# Designing a minibinder against CtsR

How can a small helical protein grip a surface where an exposed aromatic ring sits among positive charges, small polar groups and the start of a chain? It must cover the greasy parts while replacing the hydrogen bonds that the polar parts make with water. That is the problem posed by this site on CtsR, a transcriptional regulator from Bacillaceae. Every structure and binding outcome here comes from computation, not experiment.

Target sequence: MKNISDIIEDYLKQVFQLSENDAVEIRRHEIADRFQCVPSQINYVIKTRFTVEKGYIVESKRGGGGYIRITKIEHEDHLHMLDQMLRLIEGNGCTQASAGHILGRLYEEGALSKRECQILLNLMDRSVLDLPIEQRDILRGRMLQSILQTLKYKM

Starting binder: MTERDREAIRRLREAIERLYRLVKRGAPEAEVKRLLRAIWRYIDRLDAEMERDGEDETEWDRVLMPLTPRIQELEDEMYRQLRRRQ

Structure prediction before any mutation:
Amino acid sequence: MKNISDIIEDYLKQVFQLSENDAVEIRRHEIADRFQCVPSQINYVIKTRFTVEKGYIVESKRGGGGYIRITKIEHEDHLHMLDQMLRLIEGNGCTQASAGHILGRLYEEGALSKRECQILLNLMDRSVLDLPIEQRDILRGRMLQSILQTLKYKM
Amino acid sequence: MTERDREAIRRLREAIERLYRLVKRGAPEAEVKRLLRAIWRYIDRLDAEMERDGEDETEWDRVLMPLTPRIQELEDEMYRQLRRRQ
Repeated sequence: MKNISDIIEDYLKQVFQLSENDAVEIRRHEIADRFQCVPSQINYVIKTRFTVEKGYIVESKRGGGGYIRITKIEHEDHLHMLDQMLRLIEGNGCTQASAGHILGRLYEEGALSKRECQILLNLMDRSVLDLPIEQRDILRGRMLQSILQTLKYKM
Repeated sequence: MTERDREAIRRLREAIERLYRLVKRGAPEAEVKRLLRAIWRYIDRLDAEMERDGEDETEWDRVLMPLTPRIQELEDEMYRQLRRRQ
């Protein structure tokens, strides 16, 4: 016997394998009826099992009974770079020097404009964050995580 | 976060604690599944209130998302116990 969340995940992966498209559109209530669960359980399965790090982009219509579109990205150029940067800062925080390196690479690769890069560097400066070093590095890491995740969705 | 939201989270934590005790005692699978379904229905109602109120999804992710792995872990533990006792 499997956890119902595992069963839902396996089903969704089977739908992807049978589909010749890179995207699958599903209705929460359809899955909920099939597995006798509530829509919110579907939401949390998708949020935990179909992540950007695994190459999925999830688009959902807010407001309850809408749909969820899951797209599997086969191209890895920008996603690979963004994933590497996310792994660098995950759990470790980020120093001001490392943030400058990461933002500079994002500018060089065309993910950020020069103006965007400069604005973000200024916002993450130690004088602006004005916290003890360890807390400052943790906050800067969270800020970069948000930036990198935003770039994954907008690219 | 409102006082209503804090009360809801407290009730959810209490339900998860009841689930833990059922699983720890080796309660019948049907009883554990009934509580699991009740917990998920409660979460679903809370999510619907968030959408109705227009609250930031991030705030609910910060509060509710960390609790959902606990629920999944307890269900996994129930099945591990059932397999071991067979």

Each mutant is made from, and compared with, the best design so far, called the baseline. Mutations are always in the binder.

## Two helices against one face

Problem: Binder Asp44, in helix 2, hydrogen-bonds to target Ser40, and Glu75, in helix 3, to the backbone of target Ile4. What follows from Asp44→Phe + Glu75→Ala?

Solution: The pair is expected to reduce affinity greatly, and no reliable bound structure emerges. Neither replacement can form side-chain hydrogen bonds, a likely cause, though their effects cannot be separated.

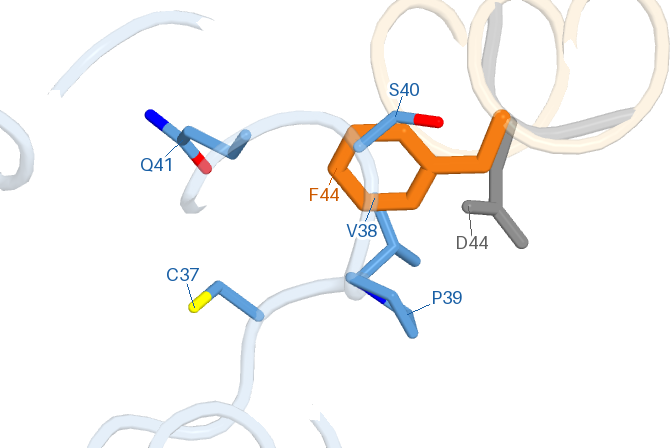
Asp44→Phe overlaid on the earlier pose near target Val38, Ser40 and Gln41, with the old side chain gray, the new one orange and the target blue. Each close-up shows one of several predicted models, with close polar atoms joined by dashes; only those that persist from model to model count as bonds in the text.

Problem: Binder Arg37 has no stable contact, while Glu57 forms a salt bridge with target Lys47. How does Arg37→Leu + Glu57→Gln fare?

Solution: It is expected to reduce affinity. Leu37 only grazes target Val38, and Gln57 target Arg126. The lost bridge may contribute, but these contacts do not settle the cause.

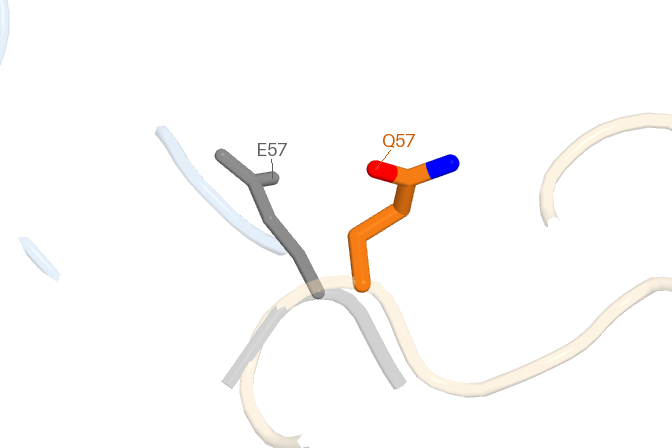
Glu57→Gln, with no target residue near enough to draw.

Problem: In helix 3, Met65 rests on target Tyr44 and Lys47, and Thr68 on the same tyrosine. What does Met65→Phe + Thr68→Leu do?

Solution: This mutant is expected to enhance affinity and becomes the baseline. Both keep their partners, and Phe65 also reaches target Thr48. Larger nonpolar side chains probably cover this patch more fully.

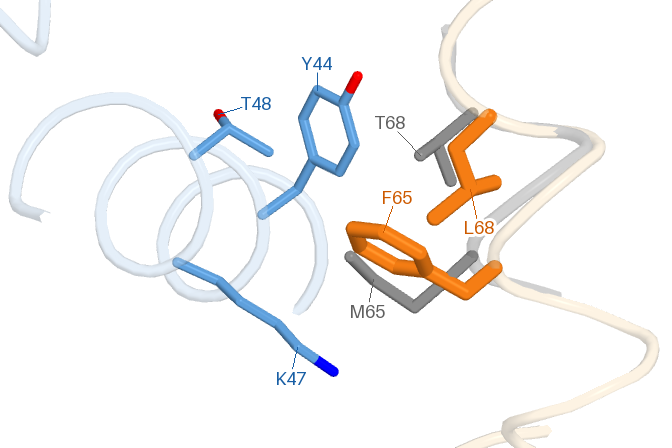
Met65→Phe + Thr68→Leu beside target Tyr44, Lys47 and Thr48.

Problem: Binder Asp61 now lacks a stable contact, and Pro69 just brushes target Tyr44. What of Asp61→Glu + Pro69→Glu?

Solution: Both are carried forward, as the pair is expected to enhance affinity. Glu61 lies against target Lys47 and forms a salt bridge, plausibly through its longer reach, and binder Glu57 regains its own bridge. Glu69 adds little contact, though removing proline may steady helix 3.

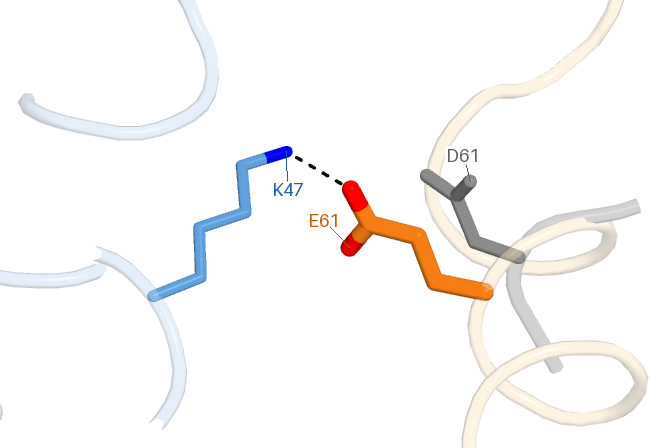
Asp61→Glu beside target Lys47.

## Around target Ser40 and Lys47

Problem: Binder Trp40, in helix 2, covers target Val38, Ser40, Gln41 and Tyr44, while Glu57 and Glu61 pair with target Lys47. What happens with Trp40→Tyr + Glu57→Asn + Glu61→Ile?

Solution: The trio is expected to reduce affinity sharply, and its placement is uncertain. Shrinking the ring and removing both acids may each contribute.

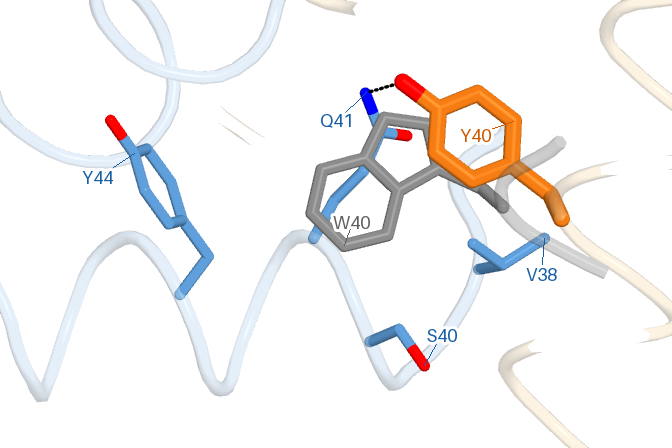
Trp40→Tyr with target Val38, Ser40, Gln41 and Tyr44.

Problem: Binder Glu51 leans on target Arg62, and Glu57 pairs with target Lys47. What is the effect of Glu51→Ala + Glu57→Lys?

Solution: It is expected to reduce affinity greatly, with no trustworthy complex. Deleting one acid and reversing another's charge probably suits this basic surface poorly.

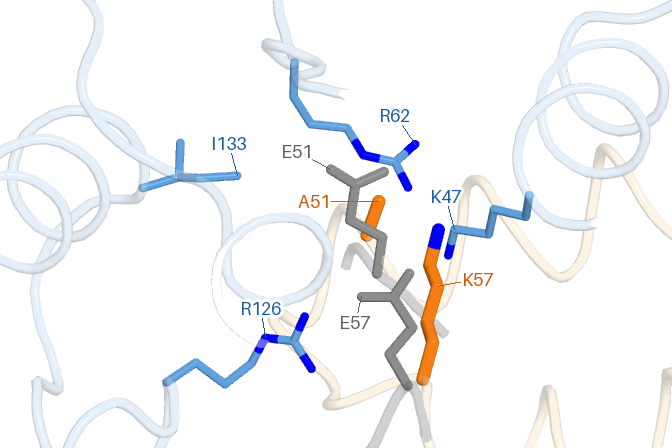
Glu51→Ala + Glu57→Lys overlaid on the earlier pose near target Lys47, Arg62 and Arg126.

Problem: Beside Trp40's broad contact, binder Asp47 hydrogen-bonds to target Ser40. How does Trp40→Leu + Asp47→Ser compare?

Solution: This mutant is expected to reduce affinity substantially. Ser47 keeps the bond, but Leu40 reaches only target Val38 and Gln41, and binder Asp44 loses hold of target Ser40. The large indole ring may help seat the neighboring hydrogen bonds.

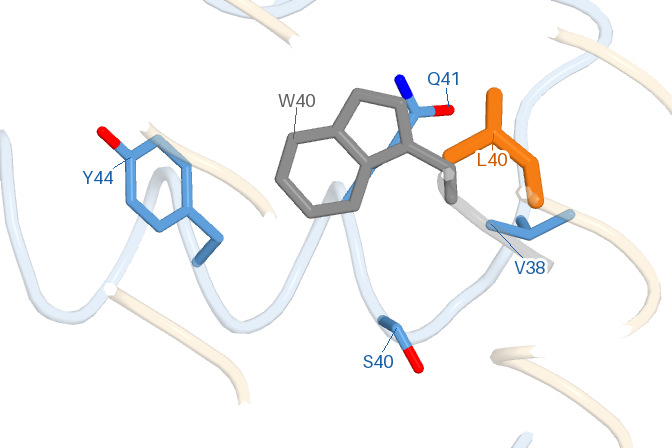
Trp40→Leu with target Val38, Ser40, Gln41 and Tyr44.

Problem: Binder Glu61 pairs with target Lys47, and Leu68 sits on target Tyr44. What comes of Glu61→Trp + Leu68→Tyr?

Solution: Affinity is expected to stay about the same, so the baseline stands. Tyr68 remains on the tyrosine, and Trp61 covers target Tyr44, Lys47 and Thr48. However, its salt bridge is gone and binder Phe65 loses the first two of those partners, so gains and losses seem to cancel.

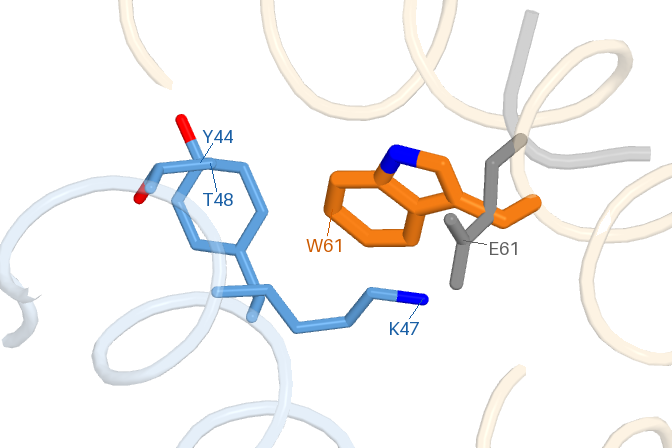
Glu61→Trp beside target Tyr44, Lys47 and Thr48.

Problem: Binder Asp44 bonds to target Ser40, Glu51 touches target Arg62, and Arg83 grazes target Met1. What results from Asp44→Thr + Glu51→Tyr + Arg83→Trp?

Solution: The set is expected to reduce affinity markedly, and the binder shifts. Thr44 keeps only target Val38, Tyr51 has no stable partner, and Trp83 still just grazes. Losing the serine hydrogen bonds is a plausible cause.

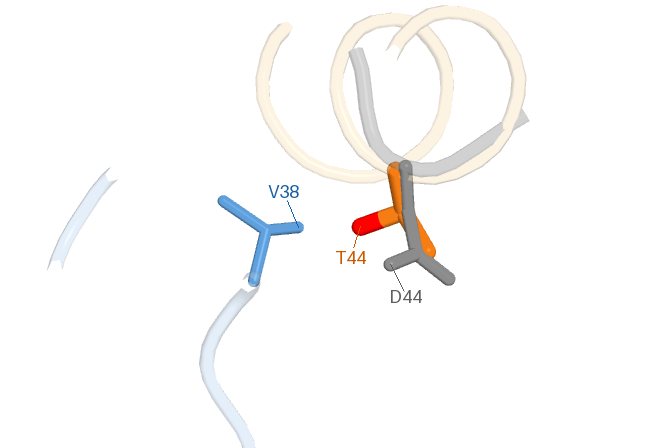
Asp44→Thr beside target Val38.

## The target's N-terminus and the central patch

Problem: Binder Tyr79, in helix 3, lies across target Met1, Lys2 and Asn3, while Glu29 only brushes that methionine. What does Glu29→Gln + Tyr79→Asp do?

Solution: It is expected to reduce affinity strongly. Gln29 has no stable contact, Asp79 keeps only target Met1, and binder Gln72 and Glu75 lose hydrogen bonds to the N-terminal segment. The ring probably helps hold that segment in place.

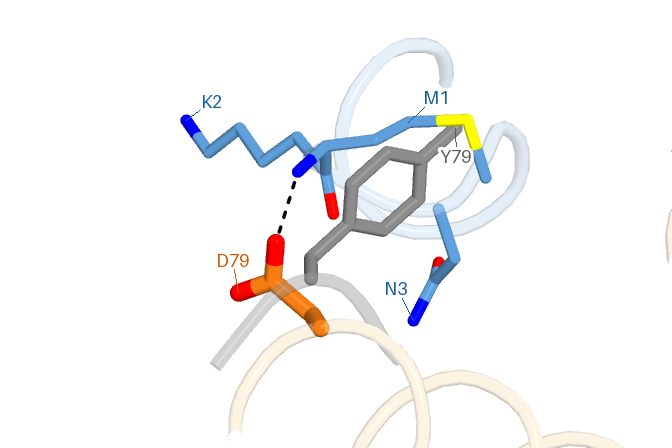
Tyr79→Asp beside target Met1, Lys2 and Asn3.

Problem: Binder Asp44 bonds to target Ser40, and Leu68 covers target Tyr44. What about Asp44→Glu + Leu68→Glu?

Solution: The pair is expected to reduce affinity, even though Glu44 keeps the bonds and Glu68 adds a salt bridge to target Lys47. Binder Glu57 loses its bridge in exchange. Placing charge against the tyrosine may be costly, as may lengthening residue 44.

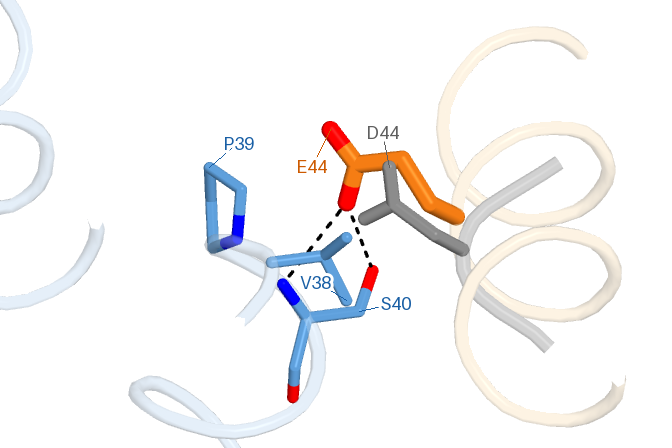
Asp44→Glu beside target Val38, Pro39 and Ser40.

Problem: Binder Glu55, in a loop, has no stable partner, while Glu75 hydrogen-bonds to target Asn3 and the Ile4 backbone. How does Glu55→Gln + Glu75→Met fare?

Solution: It is expected to reduce affinity greatly. Gln55 skims target Arg62, Met75 loses contact, and the binder shifts, shedding much of Trp40's packing. Methionine is probably a poor substitute for a hydrogen-bonding carboxylate.

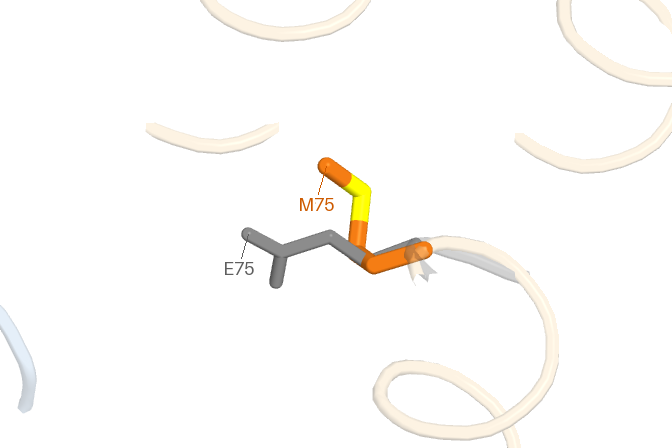
Glu75→Met, with no target residue near enough to draw.

Problem: Binder Arg41 grazes target Val38, and Glu75 holds target Asn3 and Ile4. What follows from Arg41→Lys + Glu75→Asn?

Solution: This mutant is expected to reduce affinity severely and yields no reliable complex. Asparagine is polar but shorter and uncharged, so it may miss glutamate's partners.

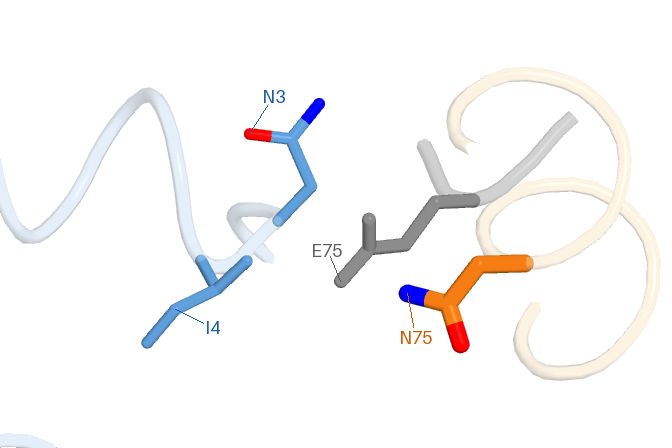
Glu75→Asn with target Asn3 and Ile4.

## The rim and the polar contacts

Problem: Binder Glu51 touches target Arg62, and Glu69 skims target Tyr44. What does Glu51→Gln + Glu69→Asp do?

Solution: It is expected to leave affinity roughly unchanged and is not kept. Gln51 loses contact, while Asp69 hydrogen-bonds to the tyrosine. The effects may be small or offsetting.

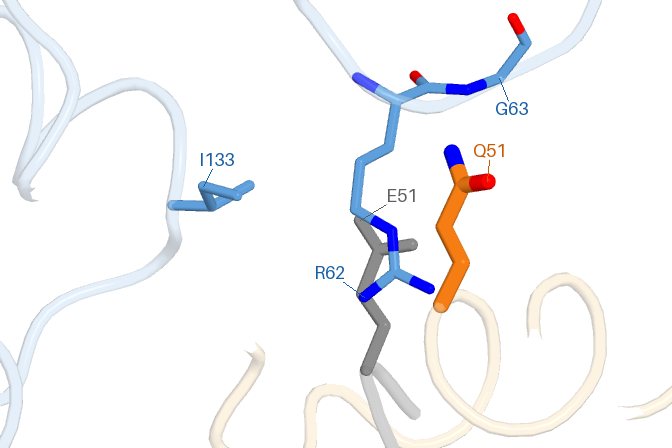
Glu51→Gln near target Arg62, Gly63 and Ile133.

Problem: Binder Trp40 covers the patch around target Ser40, Glu51 touches target Arg62, and Tyr79 covers the N-terminus. What of Trp40→Tyr + Glu51→Asp + Tyr79→Ser?

Solution: The trio is expected to reduce affinity sharply. Tyr40 bonds to target Gln41 and Asp51 pairs with target Arg62, but the binder shifts, Asp44 releases the serine, and Ser79 keeps only target Met1. New polar contacts apparently cannot repay the lost aromatic coverage.

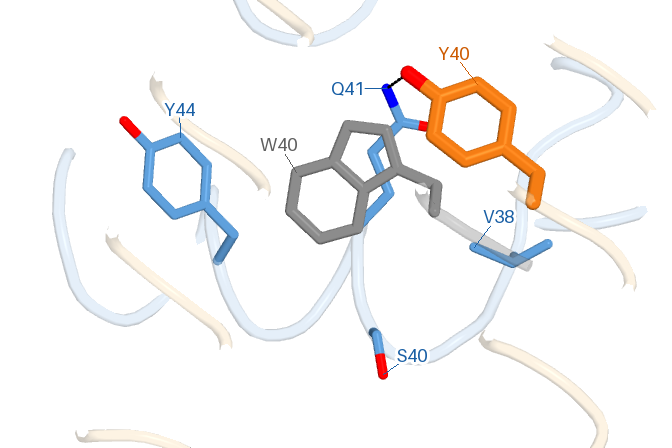
Trp40→Tyr with target Val38, Ser40, Gln41 and Tyr44.

Problem: Binder Glu75 bonds to target Asn3 and Ile4, and Arg83 brushes target Met1. How does Glu75→Asn + Arg83→Trp compare?

Solution: It is expected to reduce affinity greatly, with no dependable placement. Asn75 has now fared poorly with two different companions, making it the likelier cause.

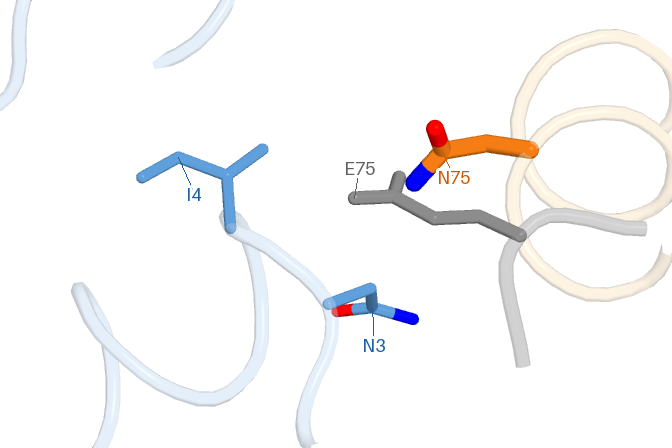
Glu75→Asn with target Asn3 and Ile4.

Problem: In helix 3, Glu57 pairs with target Lys47, Trp60 has no stable contact, and Gln72 bonds to target Asn3 and Ser5 and touches target Tyr44. What results from Glu57→Met + Trp60→Phe + Gln72→Asp?

Solution: The set is expected to enhance affinity and becomes the baseline. Asp72 hydrogen-bonds to target Ser5 and Tyr44 and forms a salt bridge with target Arg49, while binder Asp76 gains contact with target Asn3. Met57 and Phe60 have no stable partners, so Asp72 is the likeliest contributor, and Glu57's bridge appears dispensable here.

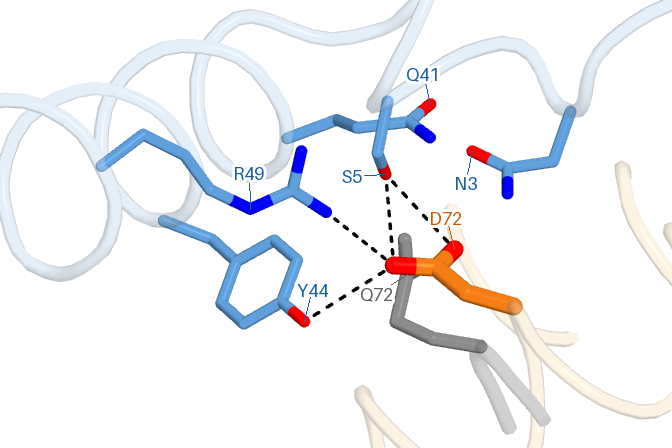
Gln72→Asp among target Asn3, Ser5, Tyr44 and Arg49.

## What CtsR wants from a binder

This last mutant is the best overall, with a confidently modelled interface and far higher predicted affinity than the start. It carries Glu57→Met + Trp60→Phe + Asp61→Glu + Met65→Phe + Thr68→Leu + Pro69→Glu + Gln72→Asp.

Final binder: MTERDREAIRRLREAIERLYRLVKRGAPEAEVKRLLRAIWRYIDRLDAEMERDGEDMTEFERVLFPLLERIDELEDEMYRQLRRRQ

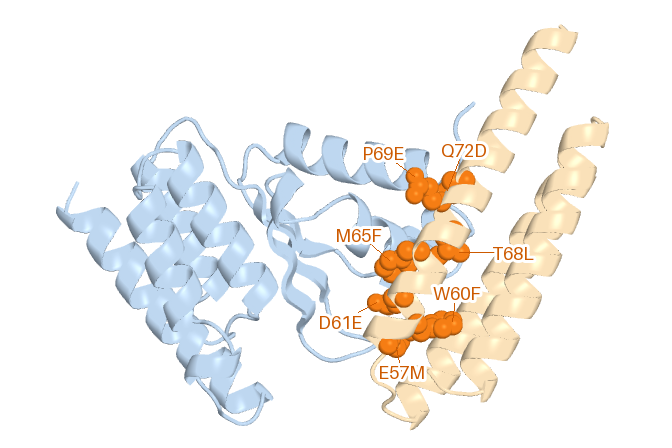
The final complex, with the target pale blue, the binder pale orange and the mutated side chains as orange spheres.

No mutation was tested alone, so individual roles are inferred. The predictions favor large nonpolar side chains, binder Trp40, Phe65 and Leu68, around target Tyr44, and the ring of Tyr79 over the target's N-terminus. They also favor well-placed acids: Asp44 and Asp47 at target Ser40, Glu61 at target Lys47, Asp72 at target Ser5 and Arg49, and Glu75 beside target Asn3. Every mutant replacing Glu75 fares much worse, although that residue only packs against the asparagine in the final model.

The predictions argue against shrinking the binder's rings at 40 or 79, removing its acids at 44 or 75, and, more tentatively, placing negative charge at 68 or positive charge at 57.